The target is the pilus assembly protein PilZ from Aquisalinus, or possibly one domain of it. The site combines strands, loops and a helical stretch, with hydrophobic side chains lying among basic ones. All structures and binding outcomes here are computed rather than measured.

Target sequence: MRSSVTDRRTYRRIRLPLDARFLLNDEREFPARLRTISAGEAVIECEAPVMRGDKVILYIDHIGRMEGIVKATASKAIRVYFDVRRSRRARMADTLIRLVNRGTHDFERRRAIRIRQNRAAKAELEDGSTVDCRILDISVTGASVAIDPRPDIGCVLVIGKMRGRVVRHHETGIGLEFTRD

Starting design, a 92-residue minibinder: NNIPYNVLTFKDEDGNLTIIVIIEGKLYEIFIDKEDPNDITQQIIILDKDKPGEVEIIPPRDGLTLDEFIDLIKELDPDAAEIVLEEMEENQ

Modelled complex:
Amino acid sequence: MRSSVTDRRTYRRIRLPLDARFLLNDEREFPARLRTISAGEAVIECEAPVMRGDKVILYIDHIGRMEGIVKATASKAIRVYFDVRRSRRARMADTLIRLVNRGTHDFERRRAIRIRQNRAAKAELEDGSTVDCRILDISVTGASVAIDPRPDIGCVLVIGKMRGRVVRHHETGIGLEFTRD
Amino acid sequence: NNIPYNVLTFKDEDGNLTIIVIIEGKLYEIFIDKEDPNDITQQIIILDKDKPGEVEIIPPRDGLTLDEFIDLIKELDPDAAEIVLEEMEENQ
């Protein structure tokens, strides 16, 4: 495992106006609104009576429960640093990246959202043979898969516990549409 | 069990699991941290085919722990839930 000291990455802060609840250590709860967030901190619009160093709990809609320490207060804003394990911080960063990539592009086009995977897998063809492949992304209706040679359009493949039919070819592979048959 | 149930499982080198389940037009992706499998590490990403261009990220909050997520999946598709439980047990 790599030491956290060798990780020079700074987590990007994004503007993310979500509703939240802010809890003090005496269990009083205040309505709040997230202003910005990163894997390491949040800036919260909230008028709670807190001071630097206070331990707090923040519930952010769609993101979850976070424990942290108040690092700064300004007129209507509270900056909270999260006290979380490295693996959870990395997962939060991944979630934030997915939110940014999803919201602007896919919302404007109203297209099915695809979750990037870029993972090696094995496809089982109808004749029982297996072929190495790479799942590029997945949506509720299908997947994009890098595979060579490309199975014919209309062929059924099984990858893990997913079954799909080839509905198109692209330069490096195929598009699958999931099927129950 | 040989029936395809639209379940994919990935394990990373630290032993953490990502499980993707597609049930009734919704895609659920959850992440299970091997060292801290409490509800705060089992975030759920939901895509809904009837709401294209929308994504919902539901953190485990009151009443939605990992066990409660499994109960939800059991209610929706018991066979998929069995596969998910088997994948979790195999990778512990």

The binder's first strand makes backbone hydrogen bonds with target Lys161, while its sheet covers target residues including Ile115, Ile135, Ile138 and Phe178. Each variant is compared with the template, the best design so far. Replaced residues belong to the binder, and the partners they contact belong to the target.

## Variant 1

Ile22 to Phe changes a strand residue packed against Phe178, and Glu54 to Val a loop residue grazing Ile113. Applied to the starting template, the pair is predicted to disfavor binding. No reliable pose emerges, though the larger ring may crowd Phe178.

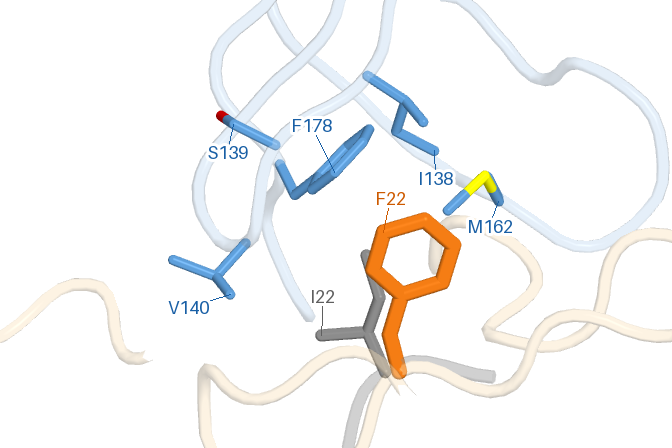
Ile22 to Phe on the template's pose near target Met162 and Phe178, with the old side chain gray, the new one orange and target residues blue. Dashes in these pictures mark polar contacts in a single prediction; only those that persist from model to model count as bonds in the text.

## Variant 2

Glu29 to Arg reverses a strand charge paired with Arg98, while Glu54 to Pro alters the loop beside Ile113. The binder is now predicted to bind less readily. Its placement is uncertain, and the effects of charge reversal and loop stiffening cannot be separated.

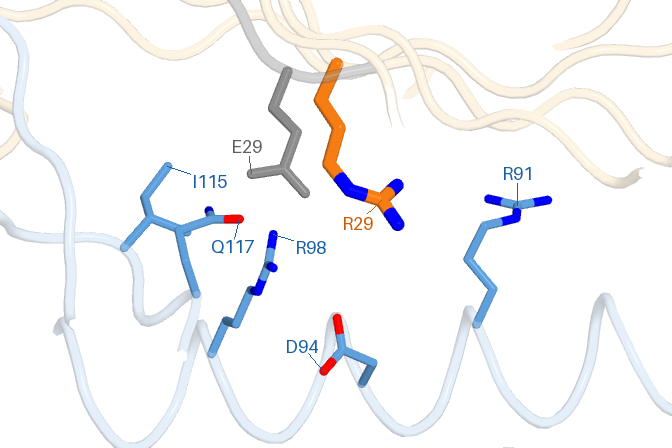
Glu29 to Arg on the template's pose, near target Asp94 and Arg98.

## Variant 3

Lys26 to Val changes a strand residue brushing Val140, and Gly53 to Lys a loop residue lightly touching Arg110, Arg111 and Ile113. When these are modeled, the complex is destabilized and has no dependable pose. Lysine may suit this basic patch poorly, or the loop may need glycine's flexibility.

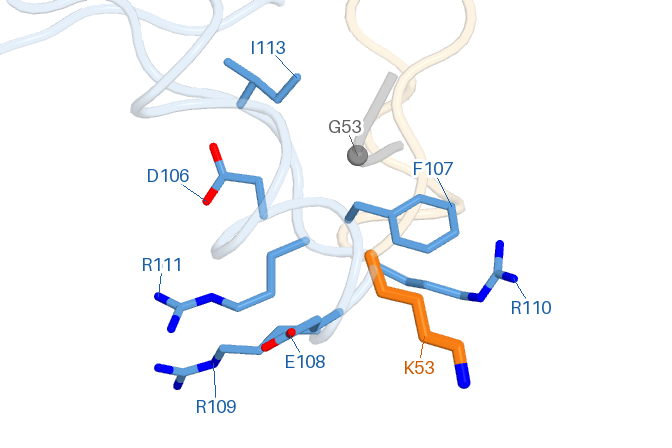
Gly53 to Lys on the template's pose, near target Arg110, Arg111 and Ile113.

## Variant 4

Leu47 to Pro replaces a strand residue resting on Ile113 and Ile115. Arg61 to Lys changes a loop residue that packs against Tyr59, pairs with target Asp61 and lies near the like-charged Arg21. Together they are predicted to disfavor binding, leaving the pose unresolved. Proline lacks an amide hydrogen and could disrupt the strand.

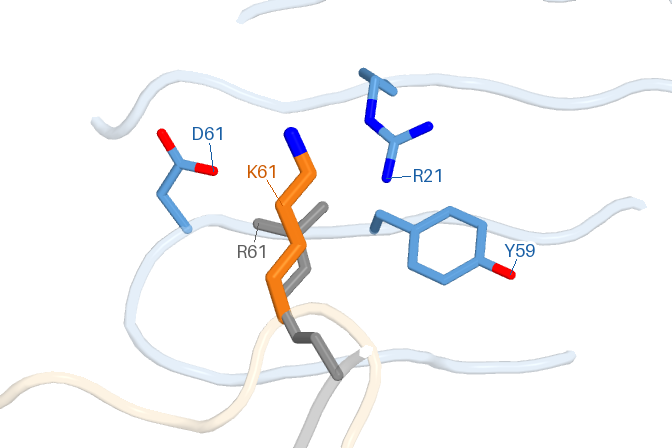
Arg61 to Lys on the template's pose, near target Arg21, Tyr59 and Asp61.

## Variant 5

Leu27 to Asn alters the strand contact with Ile138, Ser139 and Val140, and Leu47 to Ala the contact with Ile113 and Ile115. The binder is expected to engage the target less readily. No clear arrangement is found, plausibly because both replacements remove hydrophobic surface.

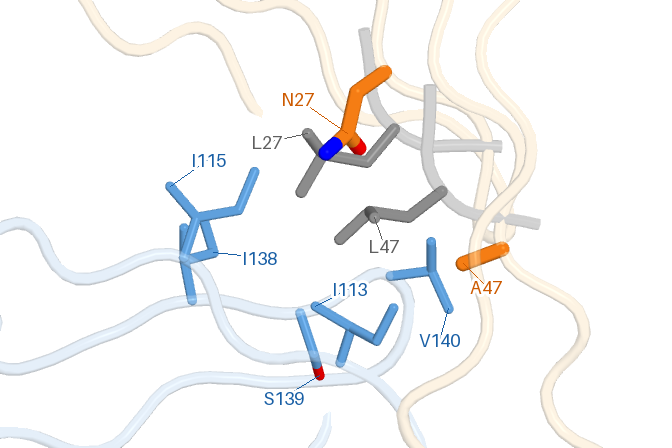
Leu27 to Asn and Leu47 to Ala on the template's pose, near target Ile113, Ile115, Ile138 and Val140.

## Variant 6

Val7 to Ala shrinks a first-strand residue whose backbone bonds to Lys161, and Glu29 to Arg again replaces the partner of Arg98. The modeled complex is greatly stabilized, and this variant becomes the template.

The pose shifts, and Ala7 makes backbone hydrogen bonds with both Lys161 and Met162. Arg29 pairs with Asp94 and packs on Ile115, though close to the like-charged Arg119. Binder Asn6 gains a hydrogen bond to the Arg163 backbone, Ile20 meets Gln117, and Glu87 pairs with Lys161. Since Arg29 also appeared in variant 2, alanine is the likelier cause, perhaps by letting the strands approach more closely.

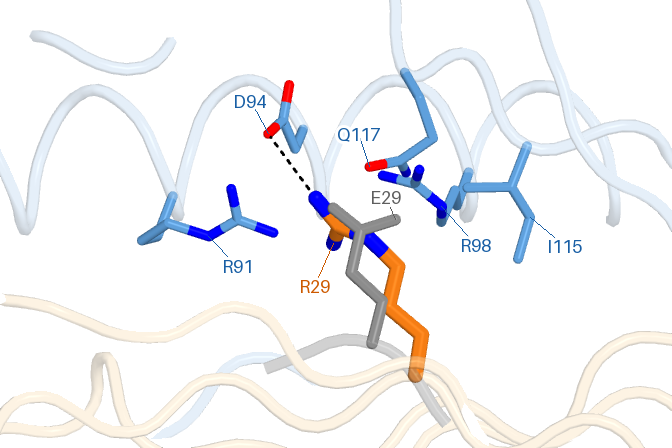
Glu29 to Arg, near target Asp94, Arg98 and Ile115.

## Variant 7

Asn6 to Asp changes a residue that touches Met162, Phe178 and Arg180 and bonds to the Arg163 backbone. Asn16 to Asp changes a strand residue with no steady partner. The pair is predicted to be about neutral for binding, and the template stays. Asp6 loses Phe178 but keeps the rest, as its similar shape might suggest, and Asp16 remains unengaged. Elsewhere, binder Leu47 reaches Val140 and Asp62 pairs with Arg88.

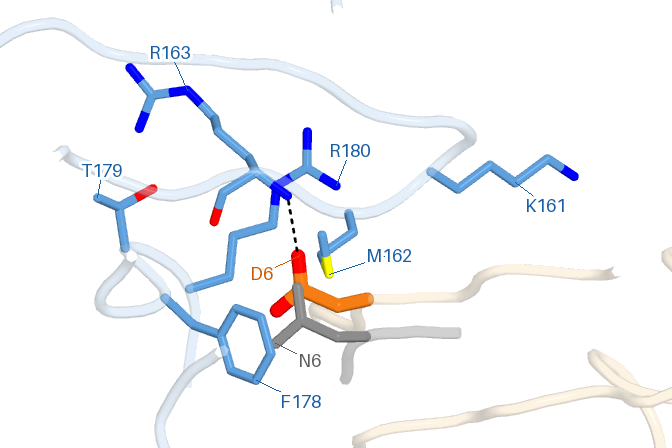
Asn6 to Asp, near target Met162, Arg163 and Arg180.

## Variant 8

Leu47 to Ser changes the contact with Ile113 and Ile115, and Gly53 to Ile a loop residue skimming His105, Arg109, Arg111 and Ile113. The binder is predicted to bind far less readily, with no settled pose. Serine probably leaves the isoleucines poorly covered, and a branched residue may strain the loop.

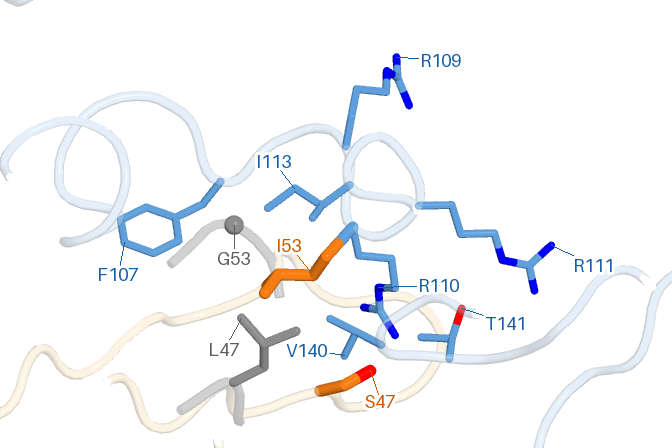
Gly53 to Ile and Leu47 to Ser, near target Arg109, Arg111 and Ile113.

## Variant 9

Lys26 to Pro alters the strand near Val140, and Glu87 to Leu replaces a helix residue salt-bridged to Lys161. In the model, the complex is strongly destabilized and its geometry uncertain. Leucine cannot pair with lysine, and proline may distort the sheet, so either could be responsible.

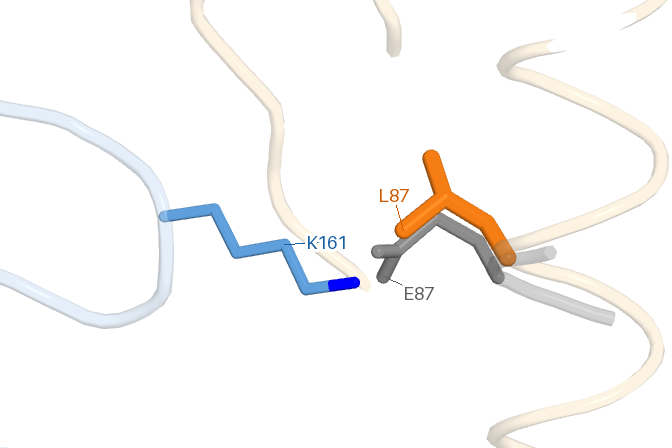
Glu87 to Leu on the template's pose, near target Lys161.

## Variant 10

Ile45 to Met changes a strand residue now only grazing Ile115, and Pro52 to Arg a loop residue resting on Arg110. The combination is predicted to disfavor binding strongly and gives no reliable pose. Charge repulsion near Arg110 or the loss of proline's rigidity may contribute.

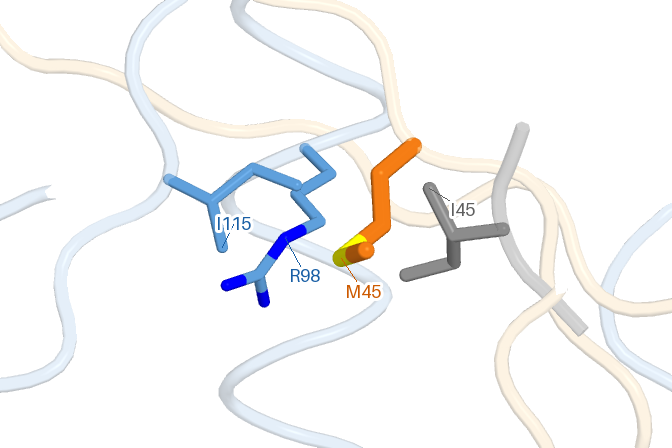
Ile45 to Met on the template's pose, near target Arg98 and Ile115.

## Variant 11

Lys26 to Arg changes the light contact with Val140, and Leu27 to Tyr the packing against Ser139 and Val140. The binder is expected to bind much less readily. Arg26 still brushes Val140, but the pose shifts and Tyr27 instead meets Ile115 and Ile138 and bonds to Gln117. Binder Arg29 loses Ile115 and Lys49 loses Thr141, suggesting that the ring displaces neighboring contacts.

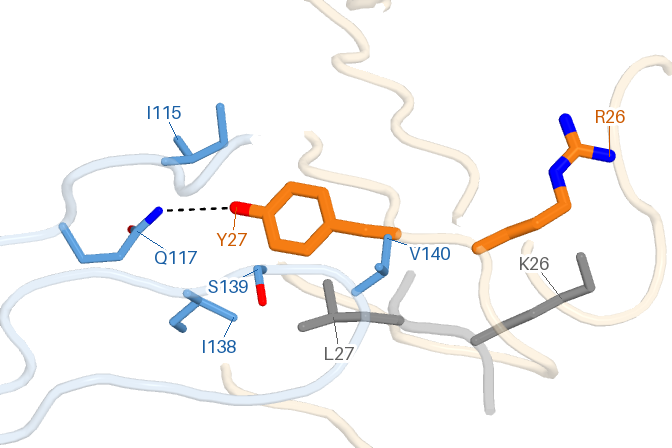
Leu27 to Tyr and Lys26 to Arg, near target Ile115, Gln117, Ile138 and Val140.

## Variant 12

Lys26 to Glu reverses the charge beside Val140, and Pro52 to Val changes the loop contact with Arg110. The computed complex is greatly destabilized, without a dependable pose. The original contacts do not explain so large an effect, although proline may hold the loop in shape.

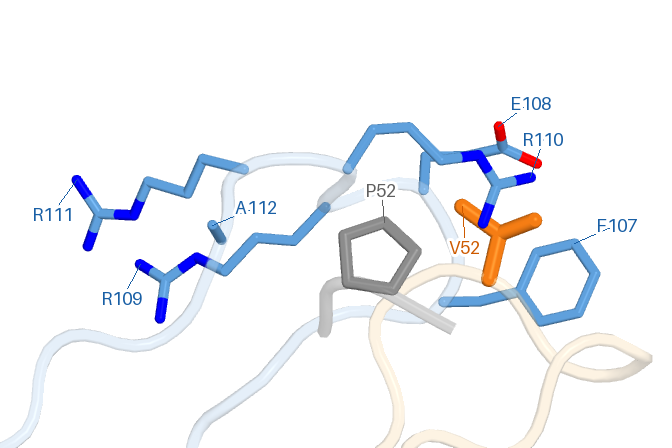
Pro52 to Val on the template's pose, near target Arg110 and Arg111.

## Variant 13

Ala7 to Val restores the original residue where the backbone bonds to Lys161 and Met162. Pro60 to Gln alters a loop with no steady contact at that position. Together they are predicted to disfavor binding strongly, and the pose is unresolved. Valine's branching may hinder the close strand pairing.

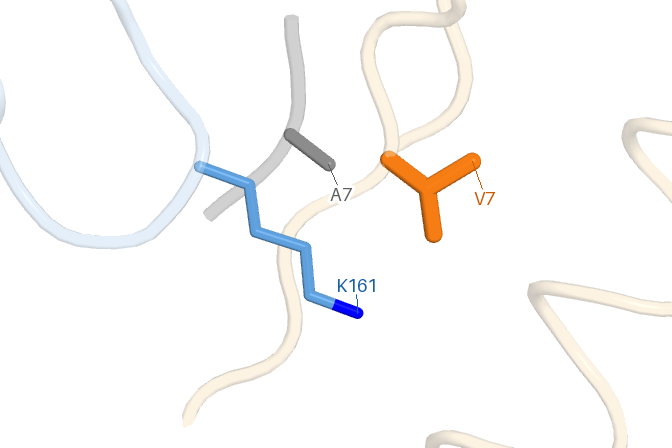
Ala7 to Val on the template's pose, near target Lys161.

## Variant 14

Ala7 to Val, at the same strand pairing, now accompanies Asp39 to Glu in a loop position without a steady partner. The binder is predicted to bind far less readily and has no clear placement. The same result with different companion replacements points to valine as the likely cause.

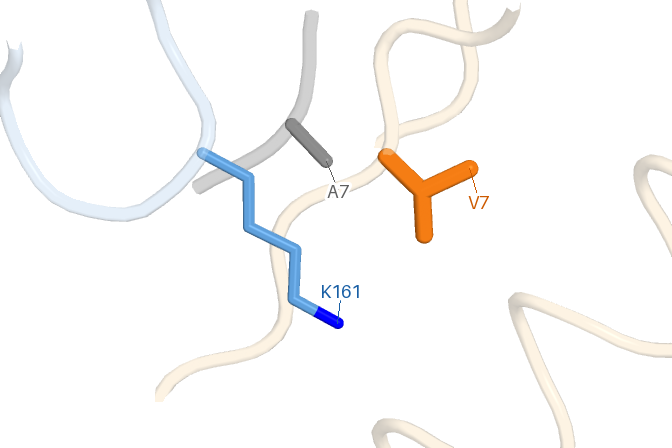
Ala7 to Val overlaid on the template's pose, beside target Lys161.

## Variant 15

Leu47 to Met changes the packing on Ile113 and Ile115, and Glu87 to Asp shortens the acid paired with Lys161. When these are modeled, the complex is strongly destabilized and no trustworthy pose results. Both replacements are conservative, so leucine's shape or glutamate's reach may matter.

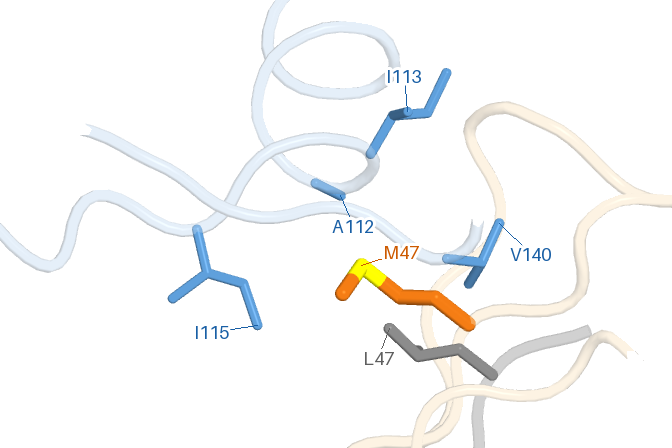
Leu47 to Met, near target Ile113, Ile115 and Val140.

## Variant 16

Asn6 to Tyr enlarges the residue touching Met162, Phe178, Arg180 and the Arg163 backbone. Arg29 to Glu restores the original acid at a position contacting Asp94 and Ile115, near Arg119. The pair is predicted to favor binding, and this variant becomes the template, retaining Ala7.

The pose shifts, with Tyr6 packing on Met162, Phe178 and Thr179 and bonding to the Thr179 backbone. Glu29 pairs with Arg98 and bonds to Gln117. Binder Thr18, Ile45 and Val55 gain packing on Arg119, Ile115 and Leu99, respectively. Aromatic packing and a better charge match could both contribute.

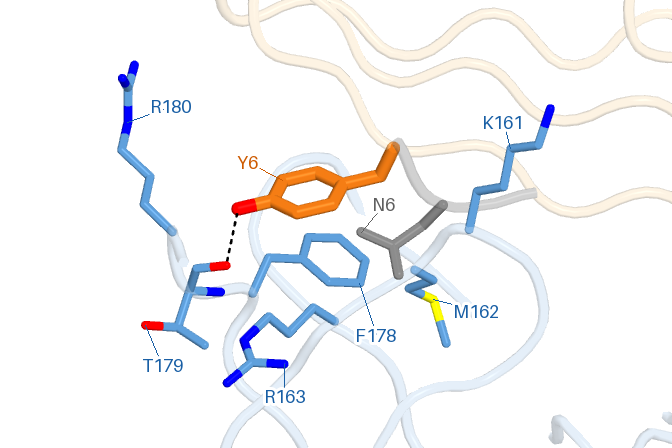
Asn6 to Tyr, near target Met162, Phe178 and Thr179.

## Variant 17

Leu27 to Phe changes the contact with Ile138, Ser139 and Val140, and Pro52 to Leu a residue skimming Arg111 and Ala112. The binder is expected to bind less readily. Phe27 packs on Ile115 and Ile138, while Leu52 only brushes Arg109. Binder Ile20 loses Ile138 and Thr41 loses Arg91. As with tyrosine, the ring leaves Ser139 and Val140, suggesting a poorer fit than leucine.

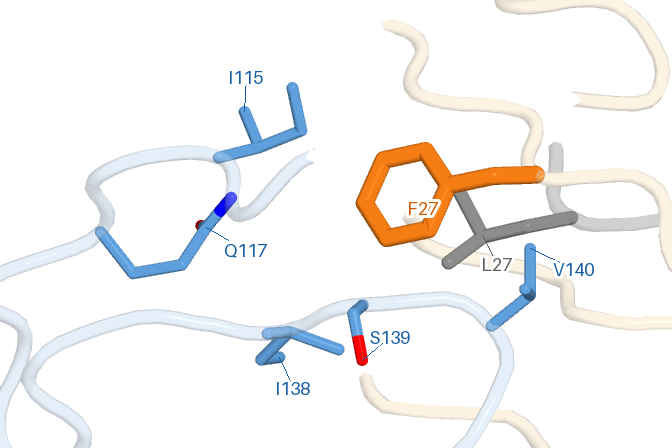
Leu27 to Phe, near target Ile115, Ile138 and Val140.

## Variant 18

Phe10 to Trp enlarges a first-strand ring resting on Arg119 and Ile135, and Pro59 to Met changes a loop residue with no steady partner. The modeled complex is essentially unaffected, and the template stays. Trp10 keeps its partners and bonds to the Ala120 backbone, Met59 meets Met92, and binder Ile57 gains Thr95. Binder Tyr6 loses its packing on Thr179 and Leu8 loses Ile135, which may offset these gains.

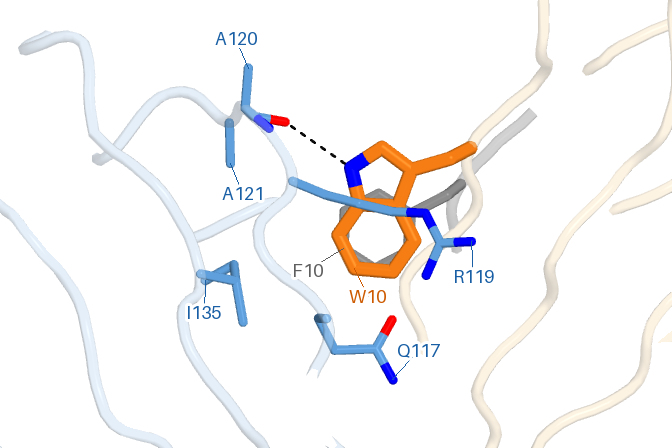
Phe10 to Trp, near target Arg119, Ala120 and Ile135.

## The resulting design

Variant 16 is the best overall, with a confidently modeled interface and much better predicted binding than the start. It differs from the start only by Asn6 to Tyr and Val7 to Ala.

Final sequence: NNIPYYALTFKDEDGNLTIIVIIEGKLYEIFIDKEDPNDITQQIIILDKDKPGEVEIIPPRDGLTLDEFIDLIKELDPDAAEIVLEEMEENQ

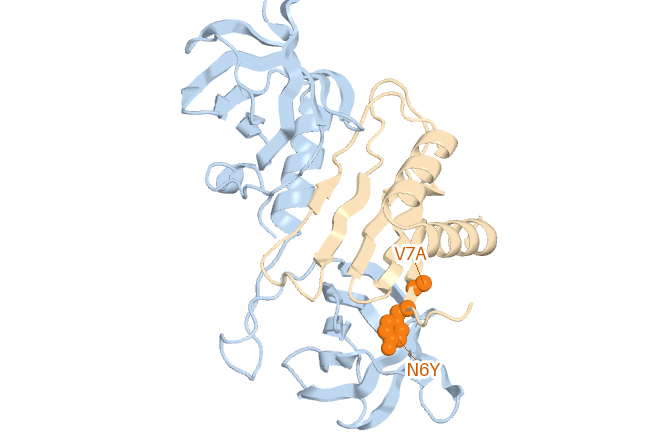
The final complex, with the target pale blue, the binder pale orange and side chains that differ from the start as orange spheres.

## What the target favors

The predictions favor a binder strand paired with target Lys161 and Met162. The best-supported side-chain choice is a small alanine at binder position 7, beside Tyr6 against target Met162 and Phe178. Position 10 accommodates phenylalanine or tryptophan over target Arg119 and Ile135.

Aliphatic residues cover the hydrophobic surface in the best model: binder Leu8 on Ile135 and Ile159, Ile22 on Phe178, Leu27 on Ile138 and Val140, and Leu47 on Ile113 and Ile115. Acids meet the target's basic residues, with binder Glu29 at Arg98, Asp62 at Arg88, and Glu87 and Glu90 at Lys161.

Because every variant combines replacements, individual effects remain inferences. With that limit, the predictions argue against valine at binder position 7, aromatic rings at 22 or 27, and replacing Leu47, Glu87 or the loop residues Pro52 and Gly53.